The target was Dol-P-Man:Man(5)GlcNAc(2)-PP-Dol alpha-1,3-mannosyltransferase from Agaricomycotina, or possibly one domain of it. Its largely helical binding site combined a nonpolar patch with several acidic and basic side chains.

Target sequence: MSLPATLKHLLTIRNPNPLPGPSLRRLSAALSTTLTEAQTRSVEDGWLAIATATFLSVNSPASVTNLYRFVSRREAESPESLLRLEERAEKATLMRETSLKCVTFVGVPKVINSLASLTQALETDVRDVLEKRPLRTIANNDMAELSSRGLKLFKSIYDPHTEKLLTKLGSYHPDFPAIILQHEYGALLADPAQWPSLGRVGRTLTSAAGVACLRAAGGVGPQLTSHVYGLLKARGFDEADAKVEWLASEEGATWVINTVDRFCDLMTETEATELRGQSKL

Starting minibinder, 92 residues: SDSEEARRAKKAEVRAAYRAALERLKDKTSPNAEELKALIRILLAIMDADDARRRAGRRSRREDDDEQETADLQAVREMVDDLPEEVEEEES

A model of the two together, with the target as the first chain:
């Protein structure tokens, strides 16, 4: 059964399509430059998380696919140059988990677009070894544990302002603190107890991904400000965070913002370049 | 234009407020205060980067950008006001 013709027309009036993003070649140039910077500071996992979050937030699933191609191959444009299965699976795990955590910042529809695109890009051997057990179901989580780890994570980001913020959110809607603490922070943003160590997002990368999403989205200045503050507070949270600790420094947080902006500018330049090339007058 | 000068005056006011917040915090040494000083310096750097990007023609001017910067400043002022008194000793 098809939709009526007037409905089909209405559904196309406001551009229904995601951003196409730049070609793999153009994206790879920007990715190489920023990856080199990240390698100098030993924060490659942070670079991958913020690139994933940025392309997801601007709704460019094609760029998420091309990011995976870039990090899974010795040569981005050579499909036969695949890295070892373990390395590719680690990158895919990090990108997949980062994408899921972005639901809090960008909403489910954009996350569906990017996860579908990433899944289609994964090689069969990678798909076979990725975690298949759902770790965030109610059956797998104690509600008291969810509430406790949600509050712990929230405080690690917002202290000493936690109680004032929760009171303010509750004044907007009485369920808002519970939604944020239990569902967004406890169930989603905090790592599940059974999370494997490889490809783990962790406290610091969760904040870095949030900063990337909010910076890319625009229009949420106070929330971006709060999450940059939260990123700066991530130092020494646990052992997984130690390897990306530089991101929690003033220099590292600045680098995150600038890197997100360079990725966003690339999306804008690509759109303008394609339009000029098409018109060739 | 009058609109352009009003916007520049507002940005100067926001920058001055951030520098005043840094001055209020300059002698505070707690981790929360150090993180807040770092945040304010980052926000000033973002304003500079956004201005440079706007002059290069990469972003259009919008009235909501001014509202956003005012909202950011208000969030920072609340964070500064909510810092606990620095306590150097704990009871055993």
């Amino acid at each position: 059964m098809s939709l009526p013709a007037t409905l089909k027309h209405l559904l196309t009036i406001r551009n229904p399509n995601p951003l196409p993003g730049p070609s793999l070649r153009r994206l790879s140039a920007a990715l190489s430059t920023t990856l080199t910077e990240a390698q100098t500071r030993s924060v490659e996992d942070g670079w991958l998380a913020i690139a994933t979050a940025t392309f997801l937030s601007v709704n460019s699933p094609a760029s998420v696919t091309n990011l995976y191609r870039f990090v899974s191959r010795r040569e981005a444009e050579s499909p036969e140059s695949l890295l070892r299965l373990e390395e590719r699976a680690e990158k895919a795990t990090l990108m997949r988990e980062t994408s899921l955590k972005c639901v809090t910042f960008v909403g489910v529809p954009k996350v569906i677009n990017s996860l579908a695109s990433l899944t289609q890009a994964l090689e069969t051997d990678v798909r076979d070894v990725l975690e298949k057990r759902p770790l965030r179901t109610i059956a797998n989580n104690d509600m008291a544990e969810l509430s406790s780890r949600g509050l712990k994570l929230f405080k690690s980001i917002y202290d000493p302002h936690t109680e004032k913020l929760l009171t303010k959110l509750g004044s907007y809607h009485p369920d808002f603190p519970a939604i944020i603490l239990q569902h967004e922070y406890g169930a989603l943003l905090a790592d599940p107890a059974q999370w494997p160590s490889l490809g783990r997002v962790g406290r610091t990368l969760t904040s870095a991904a949030g900063v990337a999403c909010l910076r890319a989205a625009g229009g949420v200045g106070p929330q971006l400000t709060s999450h940059v503050y939260g990123l700066l507070k991530a130092r020494g949270f646990d052992e997984a965070d130690a390897k990306v600790e530089w991101l929690a420094s003033e220099e590292g947080a600045t680098w995150v913002i600038n890197t997100v902006d360079r990725f966003c500018d690339l999306m804008t330049e690509t759109e303008a370049t394609e339009l000029r090339g098409q018109s060739k007058l | 234009s009058d609109s352009e000068e009003a916007r520049r005056a507002k940005k100067a006011e926001v920058r001055a407020a951030y520098r005043a917040a840094l001055e209020r915090l300059k002698d505070k040494t707690s981790p929360n205060a150090e993180e807040l000083k770092a945040l304010i310096r980052i926000l000033l750097a973002i304003m500079d980067a956004d201005d440079a990007r706007r002059r290069a023609g990469r972003r259009s001017r919008r009235e909501d950008d001014d509202e956003q910067e005012t909202a950011d400043l208000q969030a920072v002022r609340e964070m500064v006001d909510d810092l606990p008194e620095e306590v150097e000793e704990e009871e055993s």

The binder's second helix lay across target Val228, Tyr229 and Leu232 and reached toward the acidic Asp261 and Asp265. Its third helix passed over target Gly221 and Pro222. Nothing was assayed, and all structures and effects on binding were computed.

## Design 1: Ala71→Asp

With Ala71→Asp in the binder's third helix, the complex was predicted to form about as readily as before. Both side chains rested against target Pro222, and the added carboxylate found no charged partner. The starting design remained the current lead.

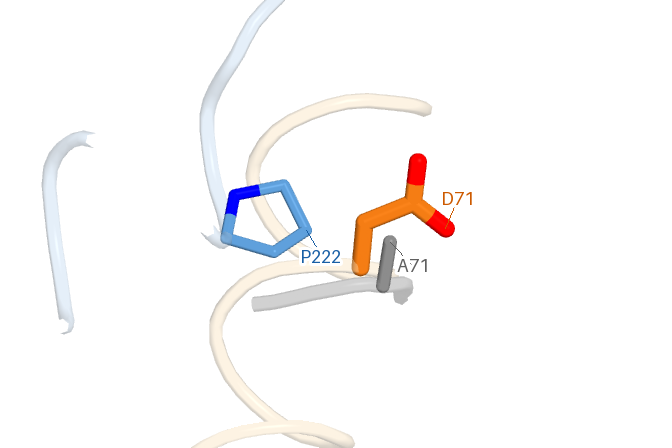
Ala71→Asp beside target Pro222, with the old side chain in gray, the new one in orange and the target in blue. In every panel, a dashed line is a polar contact in that particular model; the discussion ignores those that don't recur across predictions.

## Design 2: Arg53→Lys

Taken on its own, Arg53→Lys in the second helix appeared binding-neutral in the model. Arginine had formed salt bridges with target Asp261 and Asp265, despite lying near target Arg215. Lysine kept only the Asp265 bridge but avoided the like charge, so loss and relief may have balanced. The substitution was not kept.

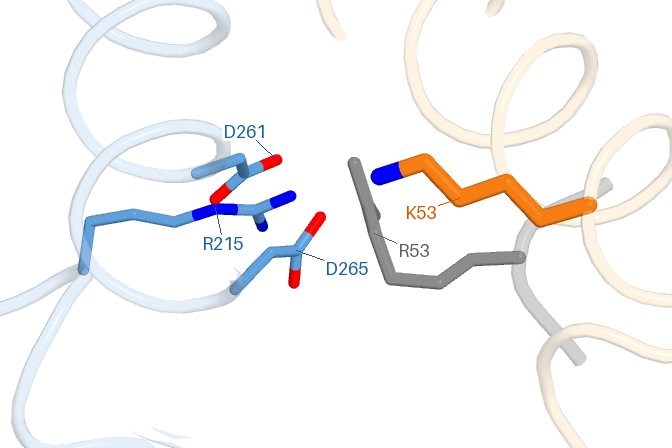
Arg53→Lys with target Arg215, Asp261 and Asp265.

## Design 3: Gln68→Glu

Gln68→Glu left predicted binding essentially where it was. Glutamate, similar in shape to glutamine, preserved this third-helix position's hydrogen bond to the backbone of target Gly219, although contact with target Gly221 lapsed. The current lead was unchanged.

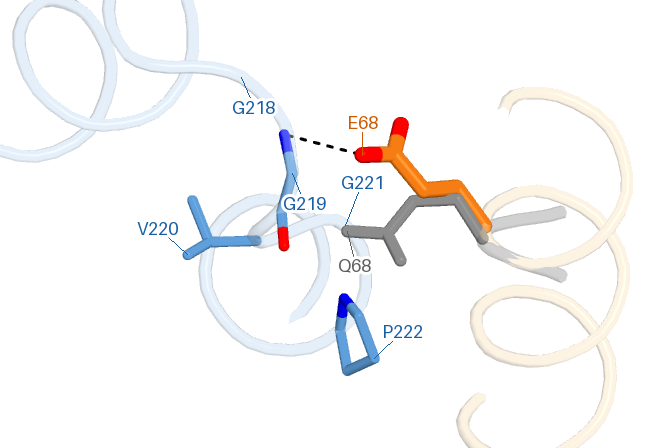
Gln68→Glu beside the target segment from Gly218 to Pro222.

## Design 4: Met79→Ile

Under Met79→Ile, predicted affinity for the target went up. Methionine had reached from the third helix to target His161, Ser226 and Tyr229, whereas isoleucine settled against target Pro222. Binder Val76 also gained contact with target Gly221, Pro222 and Thr225, while binder Asn32 and Glu35 lost some contacts. The shorter, branched side chain probably let the third helix sit more snugly. This design became the current lead.

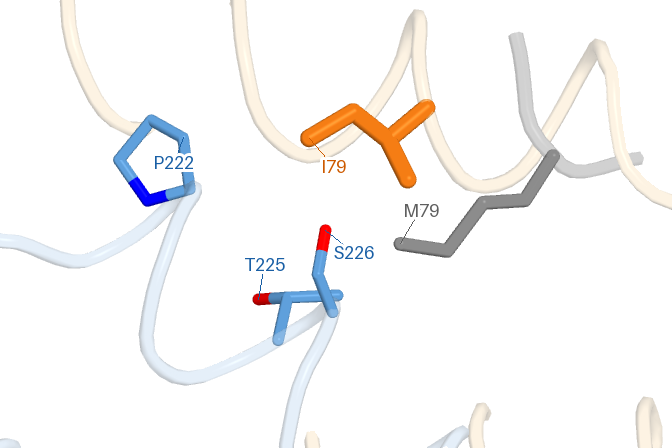
Met79→Ile near target Pro222, Thr225 and Ser226, with the old binder laid onto the new pose.

## Design 5: Asp72→Met

When the binder underwent Asp72→Met, its complex was expected to form about as readily. This third-helix position traded contact with target Pro222 for Gly221. The pose shifted, drawing binder Val76 off those residues while bringing binder Glu35 against target Tyr229, Leu232 and Lys233. These changes may have offset one another, and Asp72 was retained.

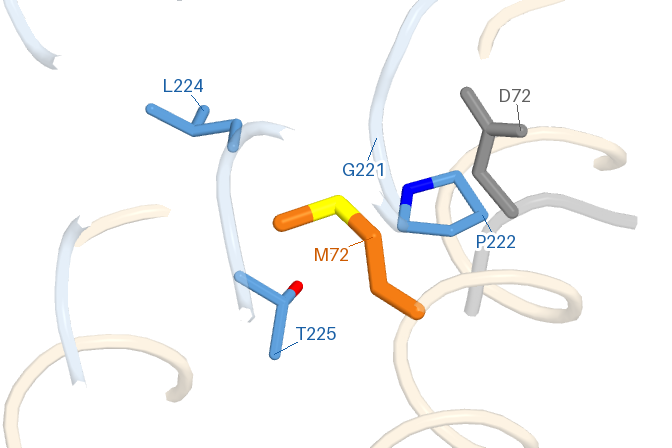
Asp72→Met near target Gly221, Pro222 and Thr225, with the old binder laid onto the new pose.

## Design 6: Val76→Asp

By itself, Val76→Asp appeared to disfavor predicted binding strongly. Valine had covered target Gly221, Pro222 and Thr225, but the variant could not be placed reliably on the target. A likely cause was the cost of stripping water from a carboxylate at a spot with no compensating charge. Valine stayed.

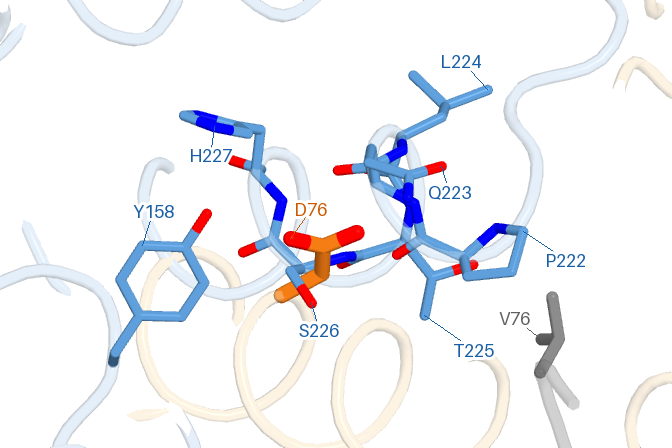
Val76→Asp laid onto the earlier pose, near target Tyr158 and Pro222 through His227.

## Design 7: Ala49→Glu

Ala49→Glu in the second helix pushed predicted binding sharply downward. Alanine had grazed target Arg215 and Asp261, while glutamate only brushed target Asn258. The binder moved, and its Asp50 lost a salt bridge to target Arg215. Added bulk, perhaps compounded by repulsion from target Asp261, could have been responsible. The substitution was dropped.

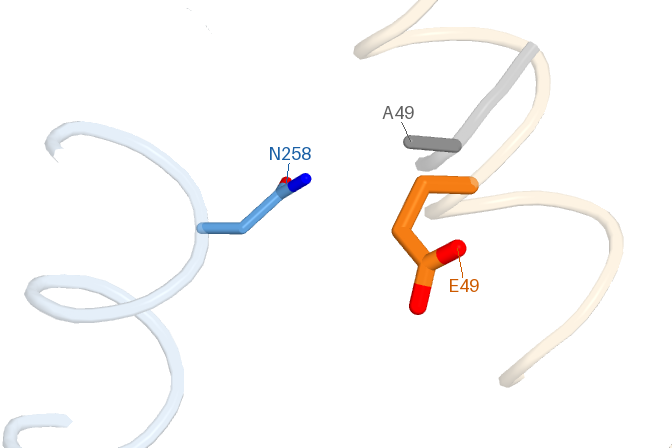
Ala49→Glu beside target Asn258, with the old binder laid onto the new pose.

## Design 8: Arg53→Met

Under Arg53→Met, modelled affinity fell steeply. Methionine made no lasting contact with the target, the bridges to target Asp261 and Asp265 disappeared, and the pose changed. Since lysine had been tolerated in the starting design, positive charge seemed to matter more here than length alone. Arginine was retained.

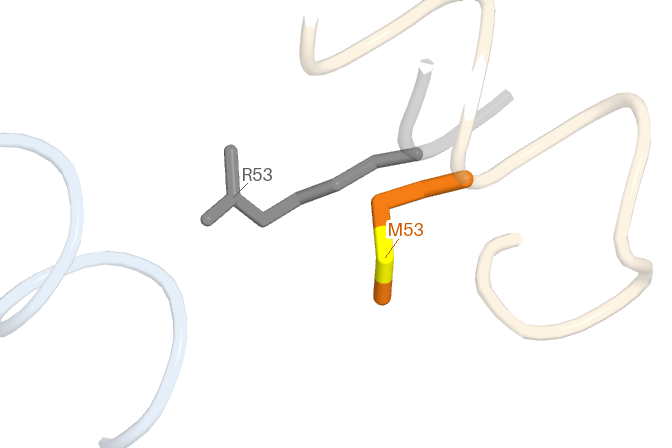
Arg53→Met, with the old binder laid onto the new pose and no target residue close enough to draw.

## Design 9: Ala49→Lys

With Ala49→Lys, the complex was predicted to form far less readily. Locally, lysine did more than alanine had, making a hydrogen bond to target Asn258 and a salt bridge with target Asp261. However, binder Val76 lost its seat on target Gly221, Pro222 and Thr225. Long side chains of either charge had now fared poorly, suggesting that the position suited a small residue. Alanine stayed.

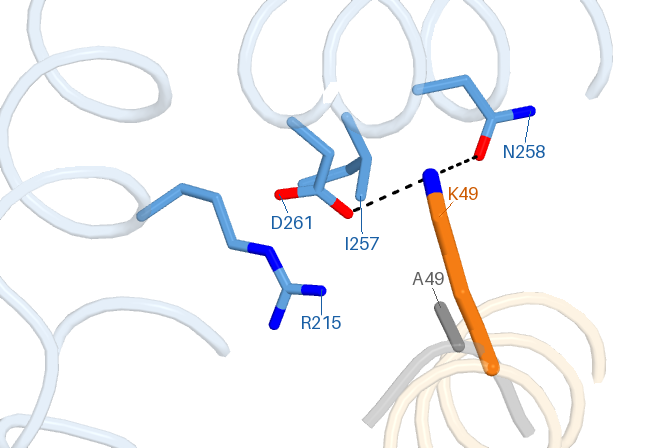
Ala49→Lys among target Arg215, Ile257, Asn258 and Asp261.

## Design 10: Leu83→Met

Taken alone, Leu83→Met appeared to disfavor binding heavily in the model. Leucine, in the loop after the third helix, had leaned on target Tyr229, whereas methionine only skimmed target His161. Leucine's branched shape may have fitted the aromatic ring better than a flexible chain did. The current lead stood.

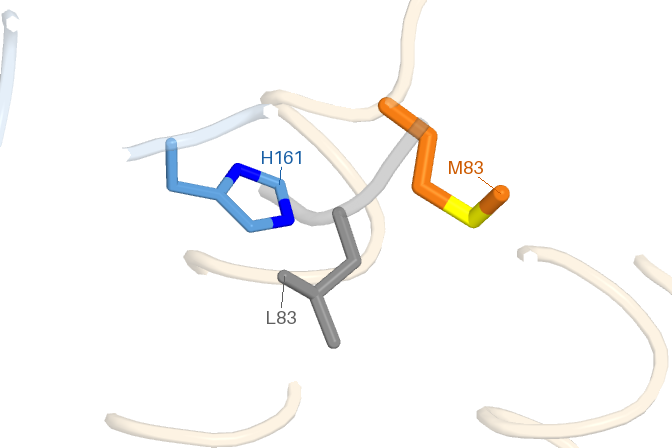
Leu83→Met beside target His161, with the old binder laid onto the new pose.

## Design 11: Arg53→Glu

Arg53→Glu drove computed binding far downward. The salt bridges to target Asp261 and Asp265 gave way to no stable contact, and the binder shifted. Glutamate may have been repelled by these acids, though the methionine result suggested that losing the positive charge was damaging enough. The substitution was discarded.

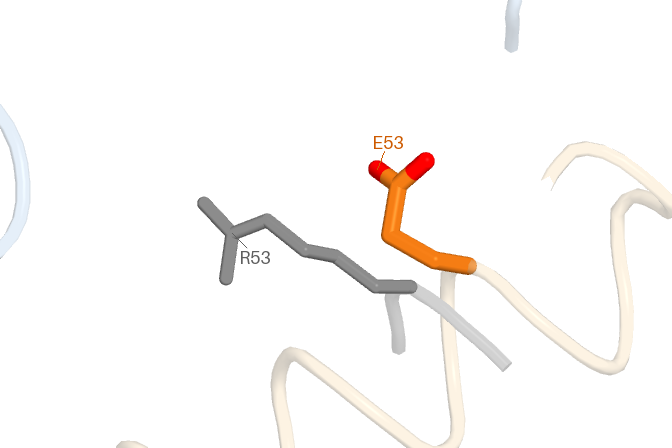
Arg53→Glu, with the old binder laid onto the new pose and no target residue within drawing range.

## Design 12: Arg58→Leu

Under Arg58→Leu, predicted affinity dropped greatly. From the loop after the second helix, arginine had formed a salt bridge with target Asp265. Leucine found no consistent partner, and the pose moved, taking binder Val76 off its patch. The bridge probably helped anchor this end of the binder, and Arg58 remained.

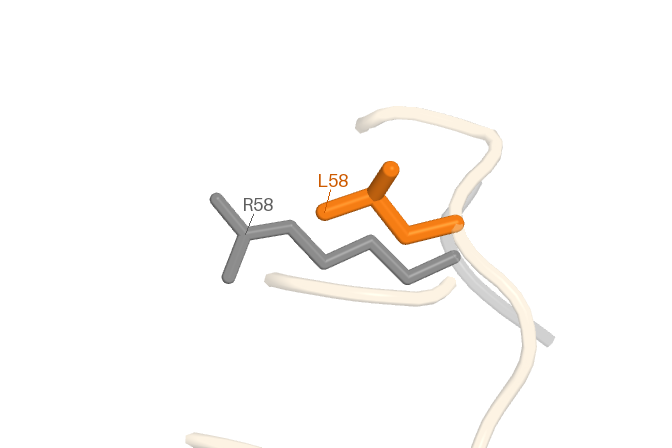
Arg58→Leu, with the old binder laid onto the new pose and no target residue near enough to show.

## Design 13: Glu35→Arg

When the binder underwent Glu35→Arg, its complex was predicted to form more readily. In the current lead, this second-helix glutamate had made only glancing contact with target Tyr229, Leu232 and Lys233. Arginine lay firmly against the same residues without forming a salt bridge. The benefit therefore seemed to come from the longer side chain covering more surface, despite the nearby positive charge. This design, carrying Ile79 and Arg35, became the current lead.

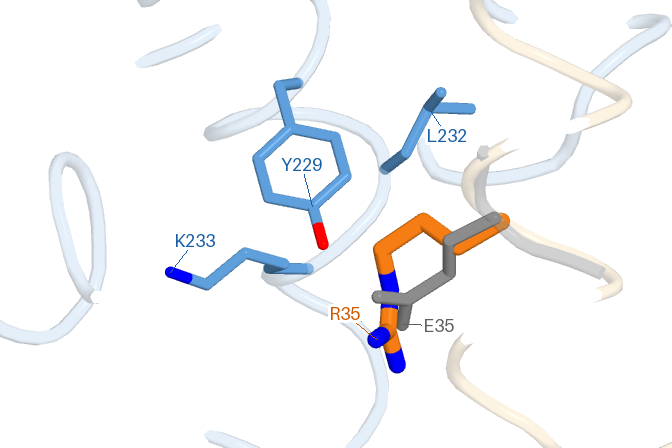
Glu35→Arg with target Tyr229, Leu232 and Lys233.

## Design 14: Lys28→Leu

On its own, Lys28→Leu appeared strongly unfavorable to predicted binding. Neither residue, in the loop before the second helix, engaged the target steadily. Yet the pose shifted, and binder Asp72 and Val76 lost contact with target Pro222. The contacts did not reveal why the binder moved. Lysine was kept.

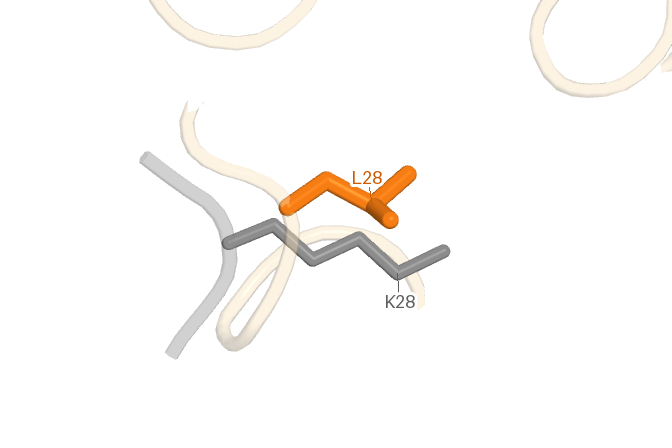
Lys28→Leu, with no target residue close enough to draw.

## Design 15: Val14→Thr

Val14→Thr sent modelled binding steeply downward. This first-helix position had no persistent target contact in either form, but the binder moved and its Val76 left target Gly221 and Pro222. Replacing a methyl group with a hydroxyl may have disturbed the binder's own packing, although the interface contacts could not establish this. Valine remained.

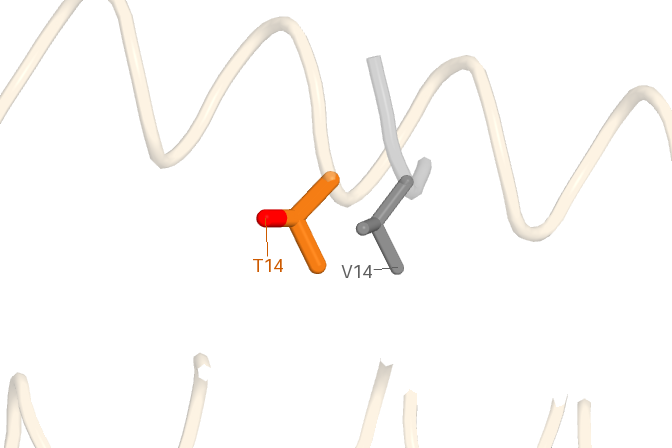
Val14→Thr, with no target residue within drawing range.

## Design 16: Asp64→Glu

Under Asp64→Glu, predicted affinity held roughly steady. Neither side chain maintained contact with the target from this third-helix position, and the charge was conserved, which plausibly accounted for the lack of effect. The substitution was not carried forward.

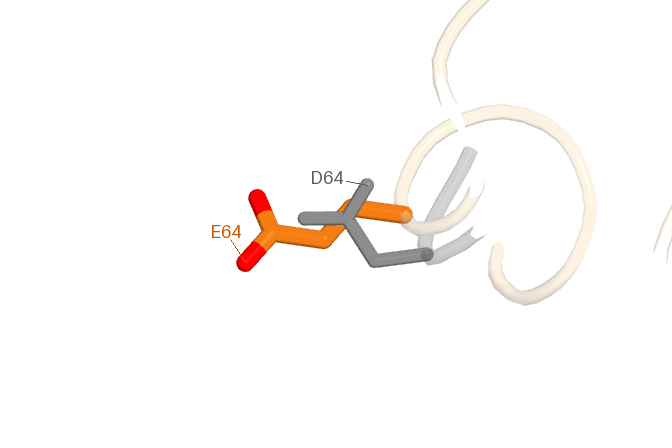
Asp64→Glu, with no target residue near enough to show.

## The resulting binder

The best design overall was design 13, which combined Met79→Ile and Glu35→Arg and was predicted to bind far better than the starting binder.

Final sequence: SDSEEARRAKKAEVRAAYRAALERLKDKTSPNAERLKALIRILLAIMDADDARRRAGRRSRREDDDEQETADLQAVREIVDDLPEEVEEEES

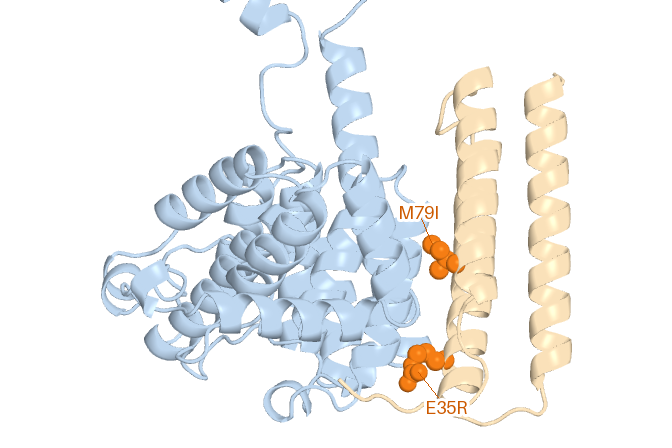
The final complex, with the target in pale blue, the binder in pale orange and the side chains from Glu35→Arg and Met79→Ile as orange spheres.

The predictions favored a closely fitted, mostly nonpolar center. Binder Leu39, Ile42, Leu43 and Ile46, which were never varied, covered target Thr225, Val228, Tyr229, Leu232 and Ile257. Branched nonpolar side chains suited binder positions 76 and 79 over target Pro222, and position 83 against target Tyr229. At binder position 35, a long arginine was preferred to glutamate.

Around this center, the predictions favored positive charge at binder positions 53 and 58, facing the acidic patch of target Asp261 and Asp265. Further salt bridges, not tested directly, joined binder Arg41, Asp50 and Asp82 to target Glu250, Arg215 and Lys164, respectively.

The predictions argued against a carboxylate at binder position 76, long charged residues at 49, methionine at 83, and loss of positive charge at 53 or 58. They also favored keeping binder Val14 and Lys28, even though neither made steady contact with the target.